# Fitting a minibinder to the tryptophans and arginines of a DUF3263 protein

An exposed tryptophan offers a broad ring to cover, while an arginine offers a positive charge at the end of a largely nonpolar stalk. The site considered here, on a DUF3263 domain-containing protein from Ilumatobacteraceae, has both, mixed with leucines and glutamates. A binder has to bury nonpolar surface without stranding the charges nearby.

All structures and binding outcomes below are computed, and none is an experimental observation.

Target sequence: MLSERHAAMLDFERSWWSNEEPRDQVVRARFQCSPEEYHAELAAVLADPDALGHDPLVVRRLKRLRLRARKLRIDRDATAGSGDTGPA

Starting minibinder, 66 residues: SIDLESMSEDEIIDEAVEGMEEFVLIAKAAGTPSSYISSQASLFKKGLKKKDFKAVFKLLDFLLSQ

Computed backbone of the complex, before any changes:
């Protein structure tokens, strides 16, 4: 069962771009943790099968973003000394 | 290529947010100053609040074409 805290985290992720609240300020005040701690806890929320049932749009979007971030980091590390990996 | 007429408002917002999140990710990796990223995020949020999706996607197209 998704906790009230984890549900509130998904609700925040759904609405925060529609509001003018600074993200890091809200994370510290509302969730009482650092942005880094929030990021790690959000990963646990996304792994909870009840999260998908709570908000499938947000959950799927956040999973895509994290995959994109991992791929970008891997690509950057792989090209750090090279500079050309594109096909012609 | 986004067909806004076939999408719910929640789906339109989700697509826009995904584009903005992608911009932020790429920009941080490229060393773009955080002040520039924040100012673009502010314009994006204002467009979303007004539900001016045409302006929002025009902004995203500009940001992601750099």
């Amino acid at each position: 069962m998704l906790s009230e805290r984890h549900a509130a985290m998904l609700d925040f992720e759904r609405s925060w771009w529609s509001n003018e609240e600074p993200r890091d300020q809200v994370v510290r005040a509302r969730f009482q943790c650092s942005p880094e701690e929030y990021h790690a806890e959000l990963a646990a929320v996304l792994a909870d099968p009840d999260a998908l049932g709570h908000d499938p749009l947000v959950v799927r979007r956040l999973k895509r973003l994290r995959l994109r971030a991992r791929k970008l980091r891997i690509d950057r590390d792989a090209t750090a000394g090279s500079g050309d990996t594109g096909p012609a | 290529s986004i067909d806004l007429e076939s999408m719910s408002e929640d789906e339109i917002i989700d697509e826009a947010v995904e584009g903005m999140e992608e911009f932020v990710l790429i920009a941080k990796a490229a060393g773009t100053p955080s002040s520039y990223i924040s100012s673009q995020a502010s314009l994006f949020k204002k467009g979303l609040k007004k539900k001016d999706f045409k302006a929002v996607f025009k902004l995203l197209d500009f940001l992601l074409s750099q």

At the start, the binder's first helix runs past target Arg14, Trp17 and the helical stretch from Leu57 to Leu72. Its second helix meets target Trp16, Trp17 and the loop that follows. Each design is compared with its parent, the best design up to that point.

## The edge of the target loop

The predicted outcome of K49F, compared with the parent, is a wash. Binder Lys49 forms a salt bridge with target Glu20, whereas phenylalanine only grazes target Ser18. The salt bridge therefore seems dispensable, as exposed ion pairs often are because water competes for both partners. The parent keeps Lys49.

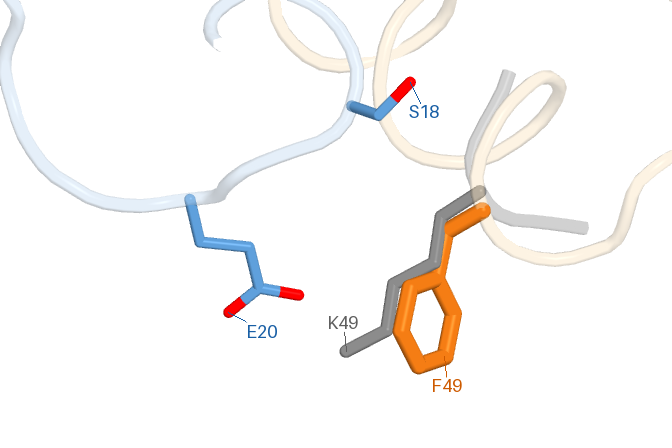
K49F beside target Ser18 and Glu20, with the old side chain in gray, the new one in orange and target residues in blue. Here and below, any dashes link polar atoms that lie close in one sampled model; some don't hold up in repeat predictions, and the text doesn't count them.

## The first helix along the target's arginines

Engineered into the parent, D14N/K28G greatly tightens predicted binding. Binder Asp14 lies against target Arg61 and forms a salt bridge with it. Asn14 keeps that packing, replaces the ion pair with a hydrogen bond, and also rests on target Leu57 and hydrogen-bonds to its backbone. An amide can donate a hydrogen bond to a backbone carbonyl, which a carboxylate cannot do.

Binder position 28 has no lasting contact with the target as either lysine or glycine. Asn14 is thus the likelier source of the gain, although this design does not separate the two substitutions. Both pass into the new parent.

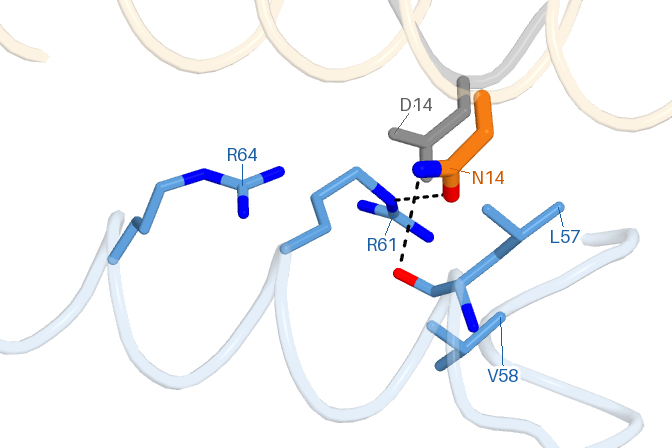
D14N among target Leu57, Val58, Arg61 and Arg64.

Following E22D/L48K, the target is predicted to be bound far less well than by the parent. Binder Glu22 lies along target Arg68 and pairs with its charge, while binder Leu48 just reaches target Trp17. The variant cannot be placed reliably, so its contacts are unknown. A shorter acid or a new charge beside the indole ring could be responsible, and neither substitution is kept.

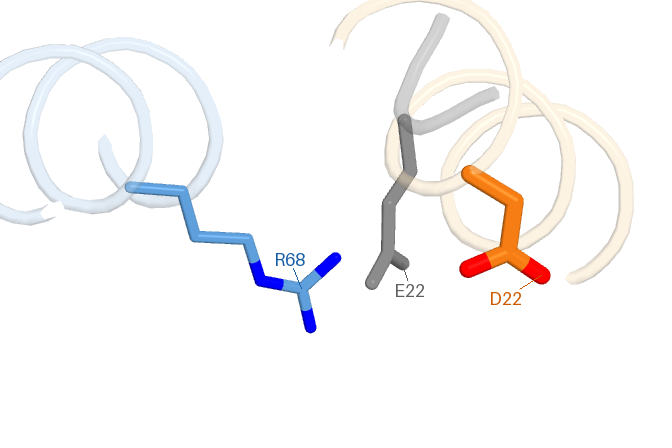
E22D near target Arg68, with the variant laid onto the parent's pose.

## Around target Trp17

With V17N in place, the binder is predicted to underperform the parent by a wide margin. Binder Val17 sits against both Trp17 and Arg61 of the target. Asparagine still touches both and adds a hydrogen bond to the backbone of target Arg14. That bond apparently does not repay the cost of putting a polar amide in a space that suits hydrocarbon. Val17 stays.

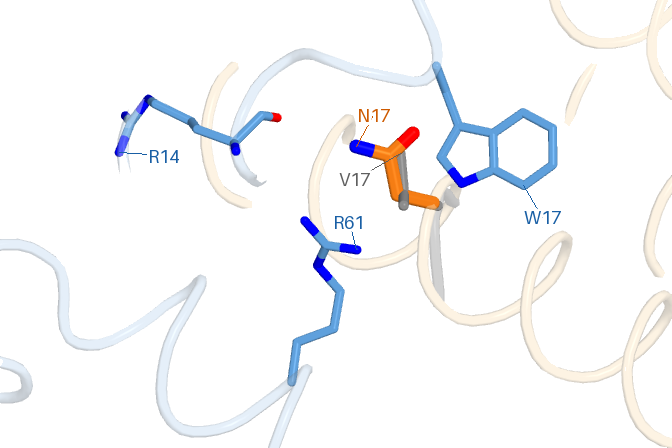
V17N with target Arg14, Trp17 and Arg61.

Versus the parent, K45D is predicted to be much the weaker binder. Binder Lys45 rests against target Trp17, a natural arrangement for a long, positively charged side chain and an aromatic ring. Aspartate is short and negative, so it probably cannot play this part, though the variant has no dependable pose to confirm that. Lys45 is retained.

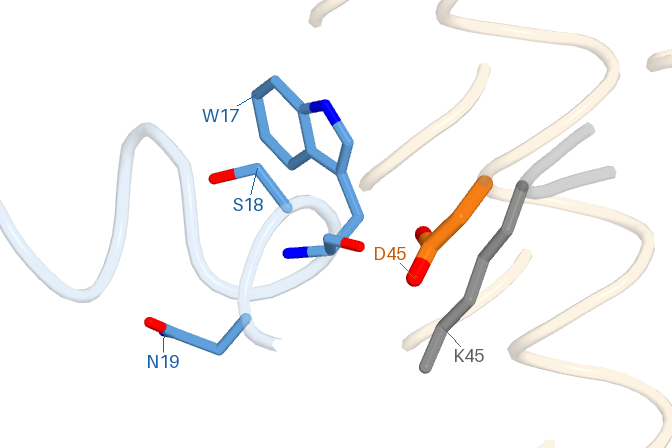
K45D near target Trp17, Ser18 and Asn19.

Given V17S/K45W, the design is expected to fall far short of the parent. It replaces two binder residues that contact target Trp17, and no clear bound arrangement emerges. Serine offers less nonpolar surface than valine, and tryptophan may be too bulky for the lysine's place. Their effects cannot be separated, and the pair is dropped.

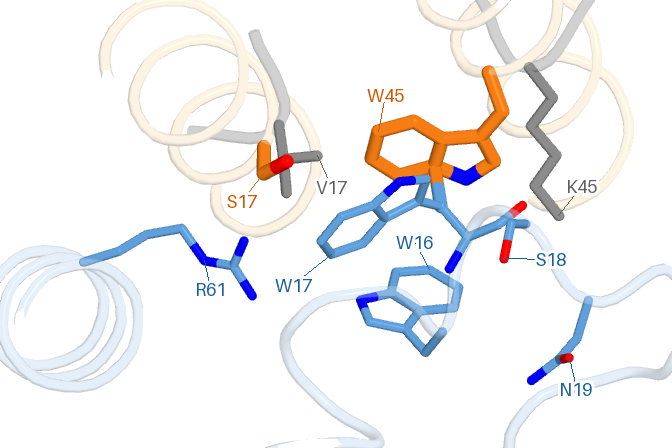
V17S/K45W with target Trp16, Trp17, Ser18, Asn19 and Arg61.

## The glutamates facing target Arg61, Arg64 and Arg68

The computed result of E18D/E21R, relative to the parent, is a large loss. In the parent, binder Glu18 forms salt bridges with target Arg64 and Arg68. Binder Glu21 pairs with target Arg61, hydrogen-bonds to target Trp17 and touches target Leu65. The variant's placement is uncertain, but shortening one acid and reversing the other's charge plausibly spoils the match to this positive surface. Both glutamates remain.

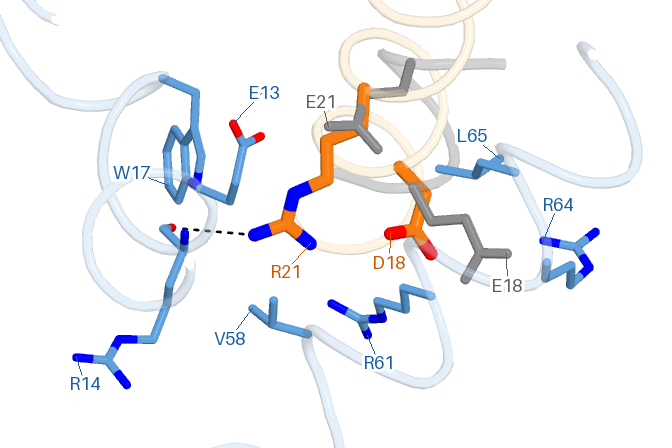
E18D/E21R amid target Glu13, Trp17, Arg61, Arg64 and Leu65.

Built into the parent, E22T strengthens predicted binding. Binder Glu22 both touches target Arg68 and forms a salt bridge with it, whereas threonine keeps only the packing. These contacts do not explain the gain. One possibility is that a second acid adds little when binder Glu18 already pairs with that arginine, and a compact neutral side chain is cheaper to bury. This design becomes the parent.

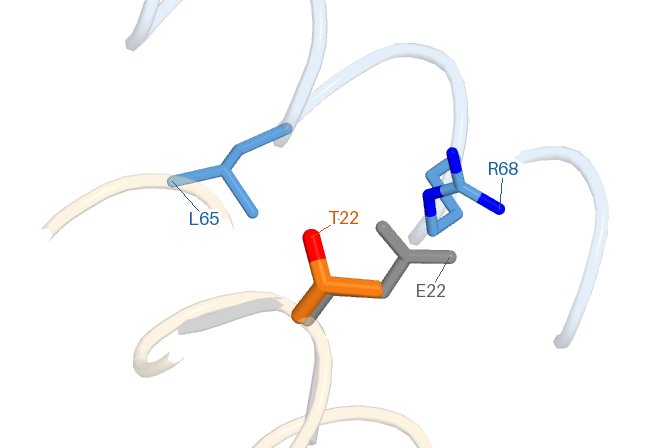
E22T beside target Leu65 and Arg68.

## The target's Arg14 to Ser18 stretch

After L48H, the target should be held less well than by the parent, according to the prediction. Binder Leu48 only brushes target Trp17 and Ser18. Histidine makes fuller contact with that tryptophan, but binder Glu21 loses its hydrogen bond to it. Closer contact is evidently not enough, perhaps because a rigid, polar ring suits the spot poorly. The substitution is not kept.

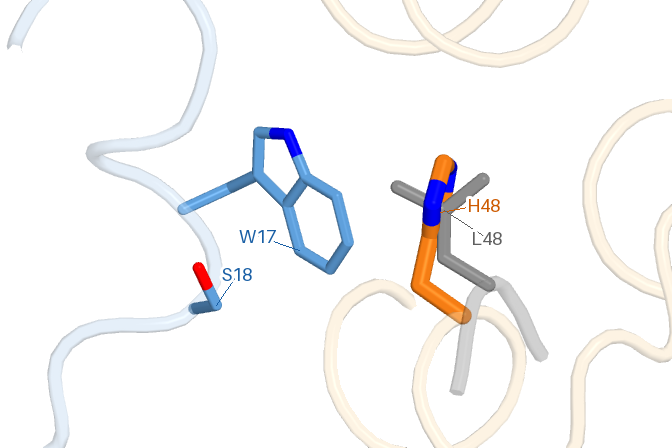
L48H next to target Trp17 and Ser18.

With D10A in place, the binder roughly matches the parent in computed binding. The salt bridge from binder Asp10 to target Arg14 disappears, and alanine makes only glancing contact with target Arg14 and Leu57. This ion pair also seems to contribute little on balance. The parent is unchanged.

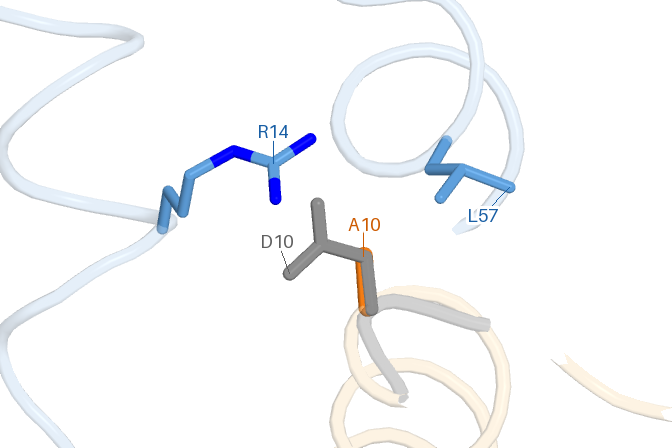
D10A with target Arg14 and Leu57.

Against the parent, A41E/F44P is modelled as a far weaker binder. Binder Ala41 and Phe44 both contact target Trp17 from the second helix, and the variant has no trustworthy pose. Glutamate brings charge to a nonpolar contact, while proline removes an aromatic ring and tends to disrupt a helix. Either could account for the loss, and neither is carried forward.

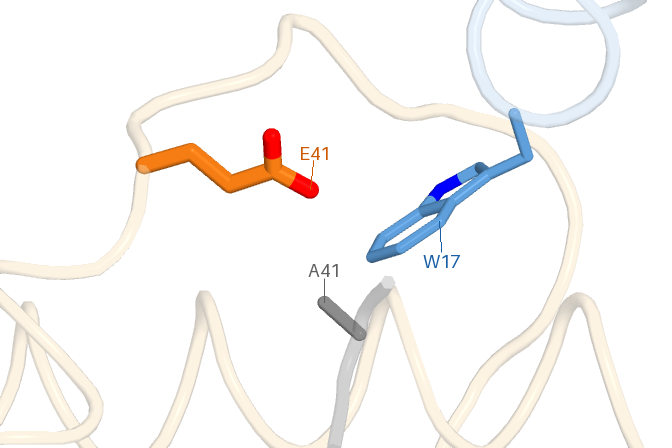
A41E near target Trp17, with the variant superimposed on the parent's pose.

## Beside target Leu57 and Arg61

Given N14D/V17I, the design is expected to bind less well than the parent. Binder Asp14 regains a salt bridge with target Arg61 but lacks asparagine's hydrogen bond to the target Leu57 backbone. Binder Ile17 touches target Trp17 and Arg61, just as valine does. Elsewhere, binder Lys45 gains contact with target Trp16, and binder Glu18 stops packing against target Arg64. The missing backbone bond is a plausible cause, though not isolated here. The parent stands.

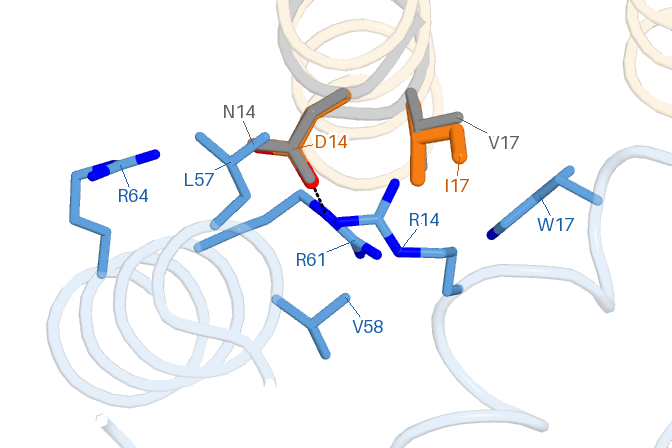
N14D/V17I among target Arg14, Trp17, Leu57, Arg61 and Arg64.

For N14E/E21M, the predicted outcome against the parent is a large loss. Binder Glu14 forms a salt bridge with target Arg61 but gives up the contacts with target Leu57. Binder Met21 nestles among target Trp16, Arg61, Leu62 and Leu65, without the glutamate's salt bridge or hydrogen bond.

The whole binder shifts. Its Ile13, Glu18 and Leu25 find new packing, while its Asp10, Glu11 and Val17 lose contacts with target Arg14, Leu57 and Arg61, respectively. The added packing seems a poor exchange for the polar interactions, and the design is set aside.

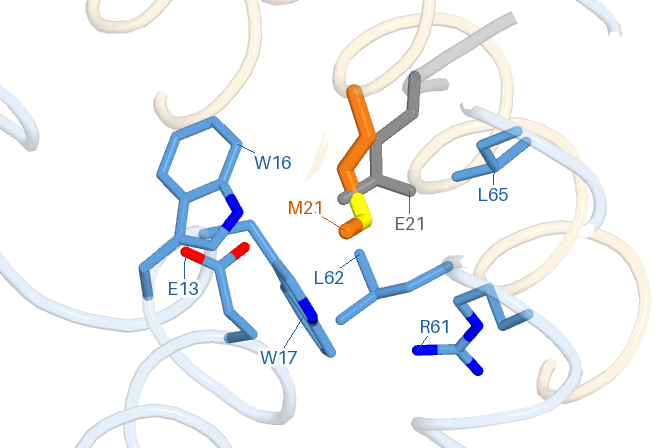
E21M with target Trp16, Trp17, Arg61, Leu62 and Leu65.

Introduced alone into the parent, N14D greatly loosens predicted binding. Aspartate still lies against target Leu57 and Arg61, but a salt bridge replaces the amide's hydrogen bonds. Since the two side chains are nearly the same shape, the result points to the bond with the Leu57 backbone and supports a role for Asn14 in the earlier gain. The milder loss with N14D/V17I hints that isoleucine partly compensates. Binder Asn14 is kept.

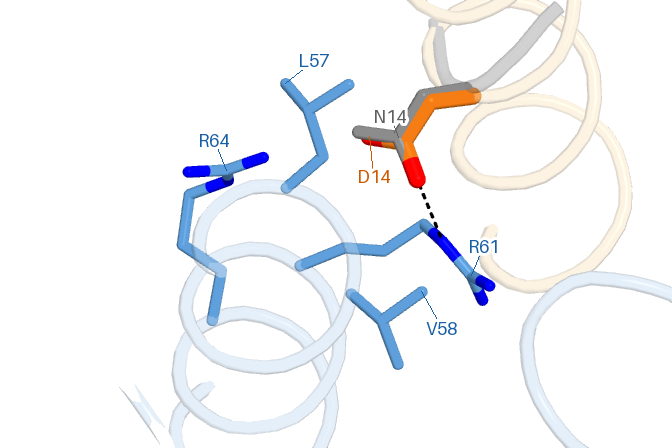
N14D beside target Leu57, Val58, Arg61 and Arg64.

## The border of the tryptophan patch

Following L48M, the target is predicted to be bound better than by the parent. Where binder Leu48 skims target Trp17 and Ser18, methionine settles against the tryptophan. Histidine also reaches this ring, so the advantage may come from methionine being flexible and nonpolar.

Nearby contacts rearrange too. Binder Ile13 meets target Trp17, binder Val17 meets target Trp16, and binder Glu21 moves its hydrogen bond from Trp17 to Trp16. Binder Met20 leaves Trp17, and binder Glu18 loses its packing against target Arg64. This design is the new parent.

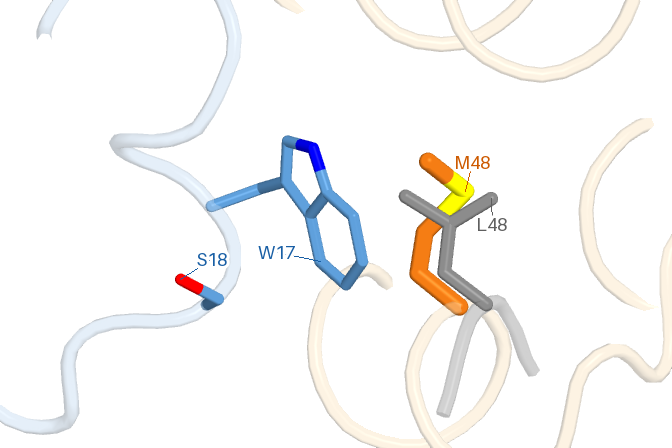
L48M next to target Trp17 and Ser18.

Carrying D10Q, the binder is expected to underperform the parent. Glutamine loses the salt bridge to target Arg14 and only skims that residue and target Leu57, while binder Glu21 gains packing against target Trp16. Alanine gives up the same bridge without penalty in an earlier parent, so the contacts leave this loss unexplained. Binder Asp10 stays.

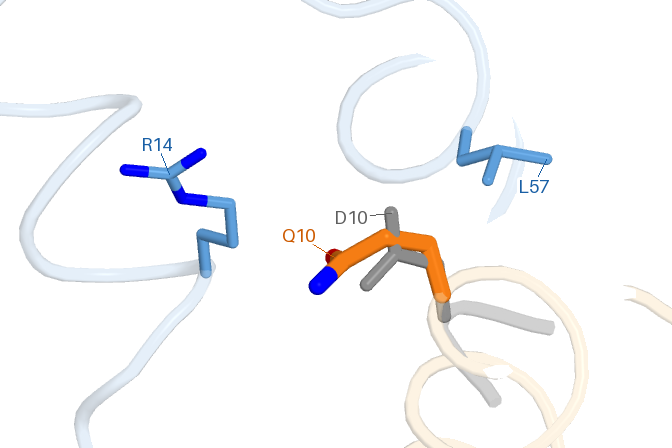
D10Q with target Arg14 and Leu57.

Versus the parent, K49V is predicted to be the weaker binder. Binder Lys49 now touches target Ser18 as well as pairing with target Glu20, whereas valine touches target Ser18 and Asn19. Binder Met20, Ala41 and Phe44 return to target Trp17, but the tryptophan contacts that binder Ile13, Val17 and Glu21 acquire with L48M are lost. Since K49F tolerates losing the salt bridge, this rearrangement or valine's low helix propensity may matter more. The parent retains lysine.

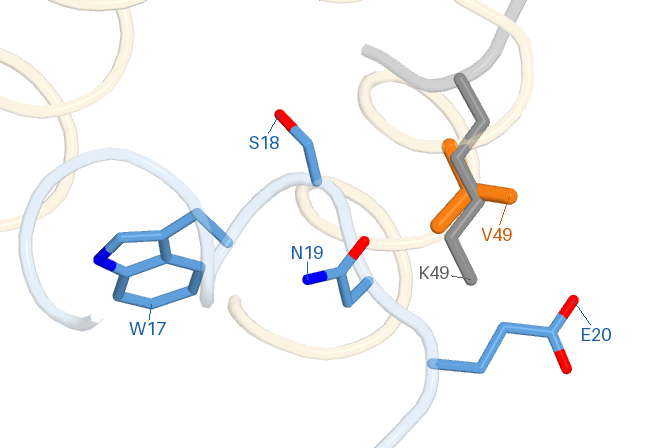
K49V near target Trp17, Ser18, Asn19 and Glu20.

## Between the target's tryptophans and Arg61

Given E21Q, the design is expected to fall far below the parent. Binder Glu21 forms a salt bridge with target Arg61 and a hydrogen bond with target Trp16, despite lying near the like charge of target Glu13. Glutamine removes that repulsion and touches target Trp16 and Leu65, but offers Arg61 only a neutral hydrogen bond.

Binder Val17 and Lys45 also lose contact with target Trp16, and binder Lys49 with target Ser18, although binder Glu18 gains target Leu65. With side-chain size almost unchanged, the negative charge appears to be what counts. The glutamate is kept.

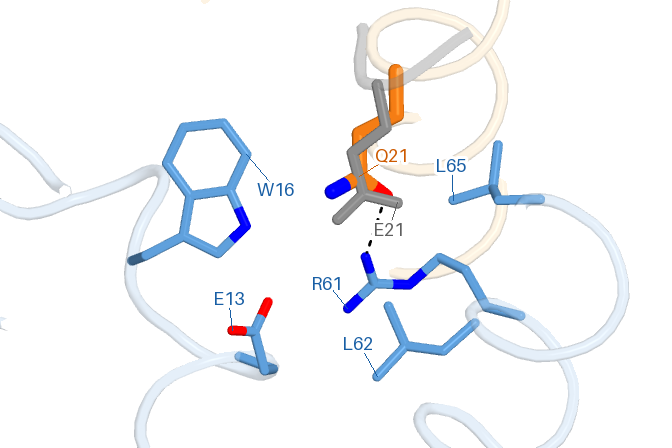
E21Q among target Glu13, Trp16, Arg61, Leu62 and Leu65.

The modelled outcome of E5D/V17Q, measured against the parent's prediction, is a loss. Binder position 5 lies in a loop and has no persistent target contact with either acid. Binder Gln17 still touches target Trp17 and Arg61 and hydrogen-bonds to the target Arg14 backbone, but loses valine's contact with target Trp16. The resemblance to V17N suggests a cost for polarity here, though E5D may contribute. Neither substitution is adopted.

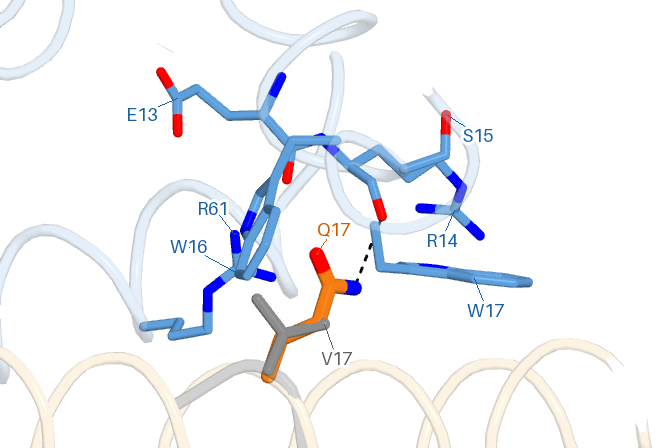
V17Q with target Arg14, Trp16, Trp17 and Arg61.

## The interface as a whole

The best design carries D14N/E22T/K28G/L48M. It is predicted to bind far better than the starting minibinder, and its interface is modelled with confidence.

Final sequence: SIDLESMSEDEIINEAVEGMETFVLIAGAAGTPSSYISSQASLFKKGMKKKDFKAVFKLLDFLLSQ

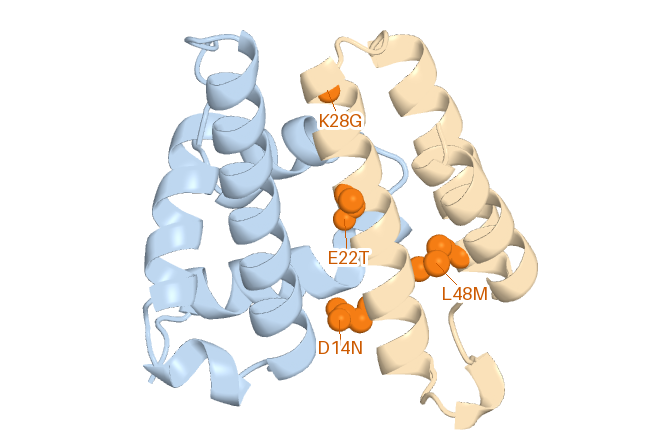
The final complex, with the target in pale blue, the binder in pale orange and the side chains that differ from the start as orange spheres.

The predictions favor three kinds of side chain around target Arg61. Binder position 14 does best with asparagine, which hydrogen-bonds to both that arginine and the target Leu57 backbone. Position 17 suits a nonpolar residue such as valine, touching the arginine and both tryptophans. Position 21 calls for glutamate and its salt bridge.

On the binder's second helix, the predictions favor long, flexible side chains against the tryptophans: lysine at 45 and methionine at 48. Opposite target Arg68, threonine is preferred to glutamate at binder position 22. Binder Glu18 and Leu25 also contact that arginine, but their individual contributions are untested. The salt bridges at binder positions 10 and 49 look optional, although not every replacement is tolerated.

The predictions argue against an acid at binder position 14 or 45, a polar residue at 17, histidine at 48, and removal of the negative charge at 21. Proline in the second helix is also suspect, on the evidence of one paired substitution. Although the site is rich in arginine, the favored binder uses acids selectively, combining them with a backbone hydrogen bond and nonpolar cover for the tryptophans.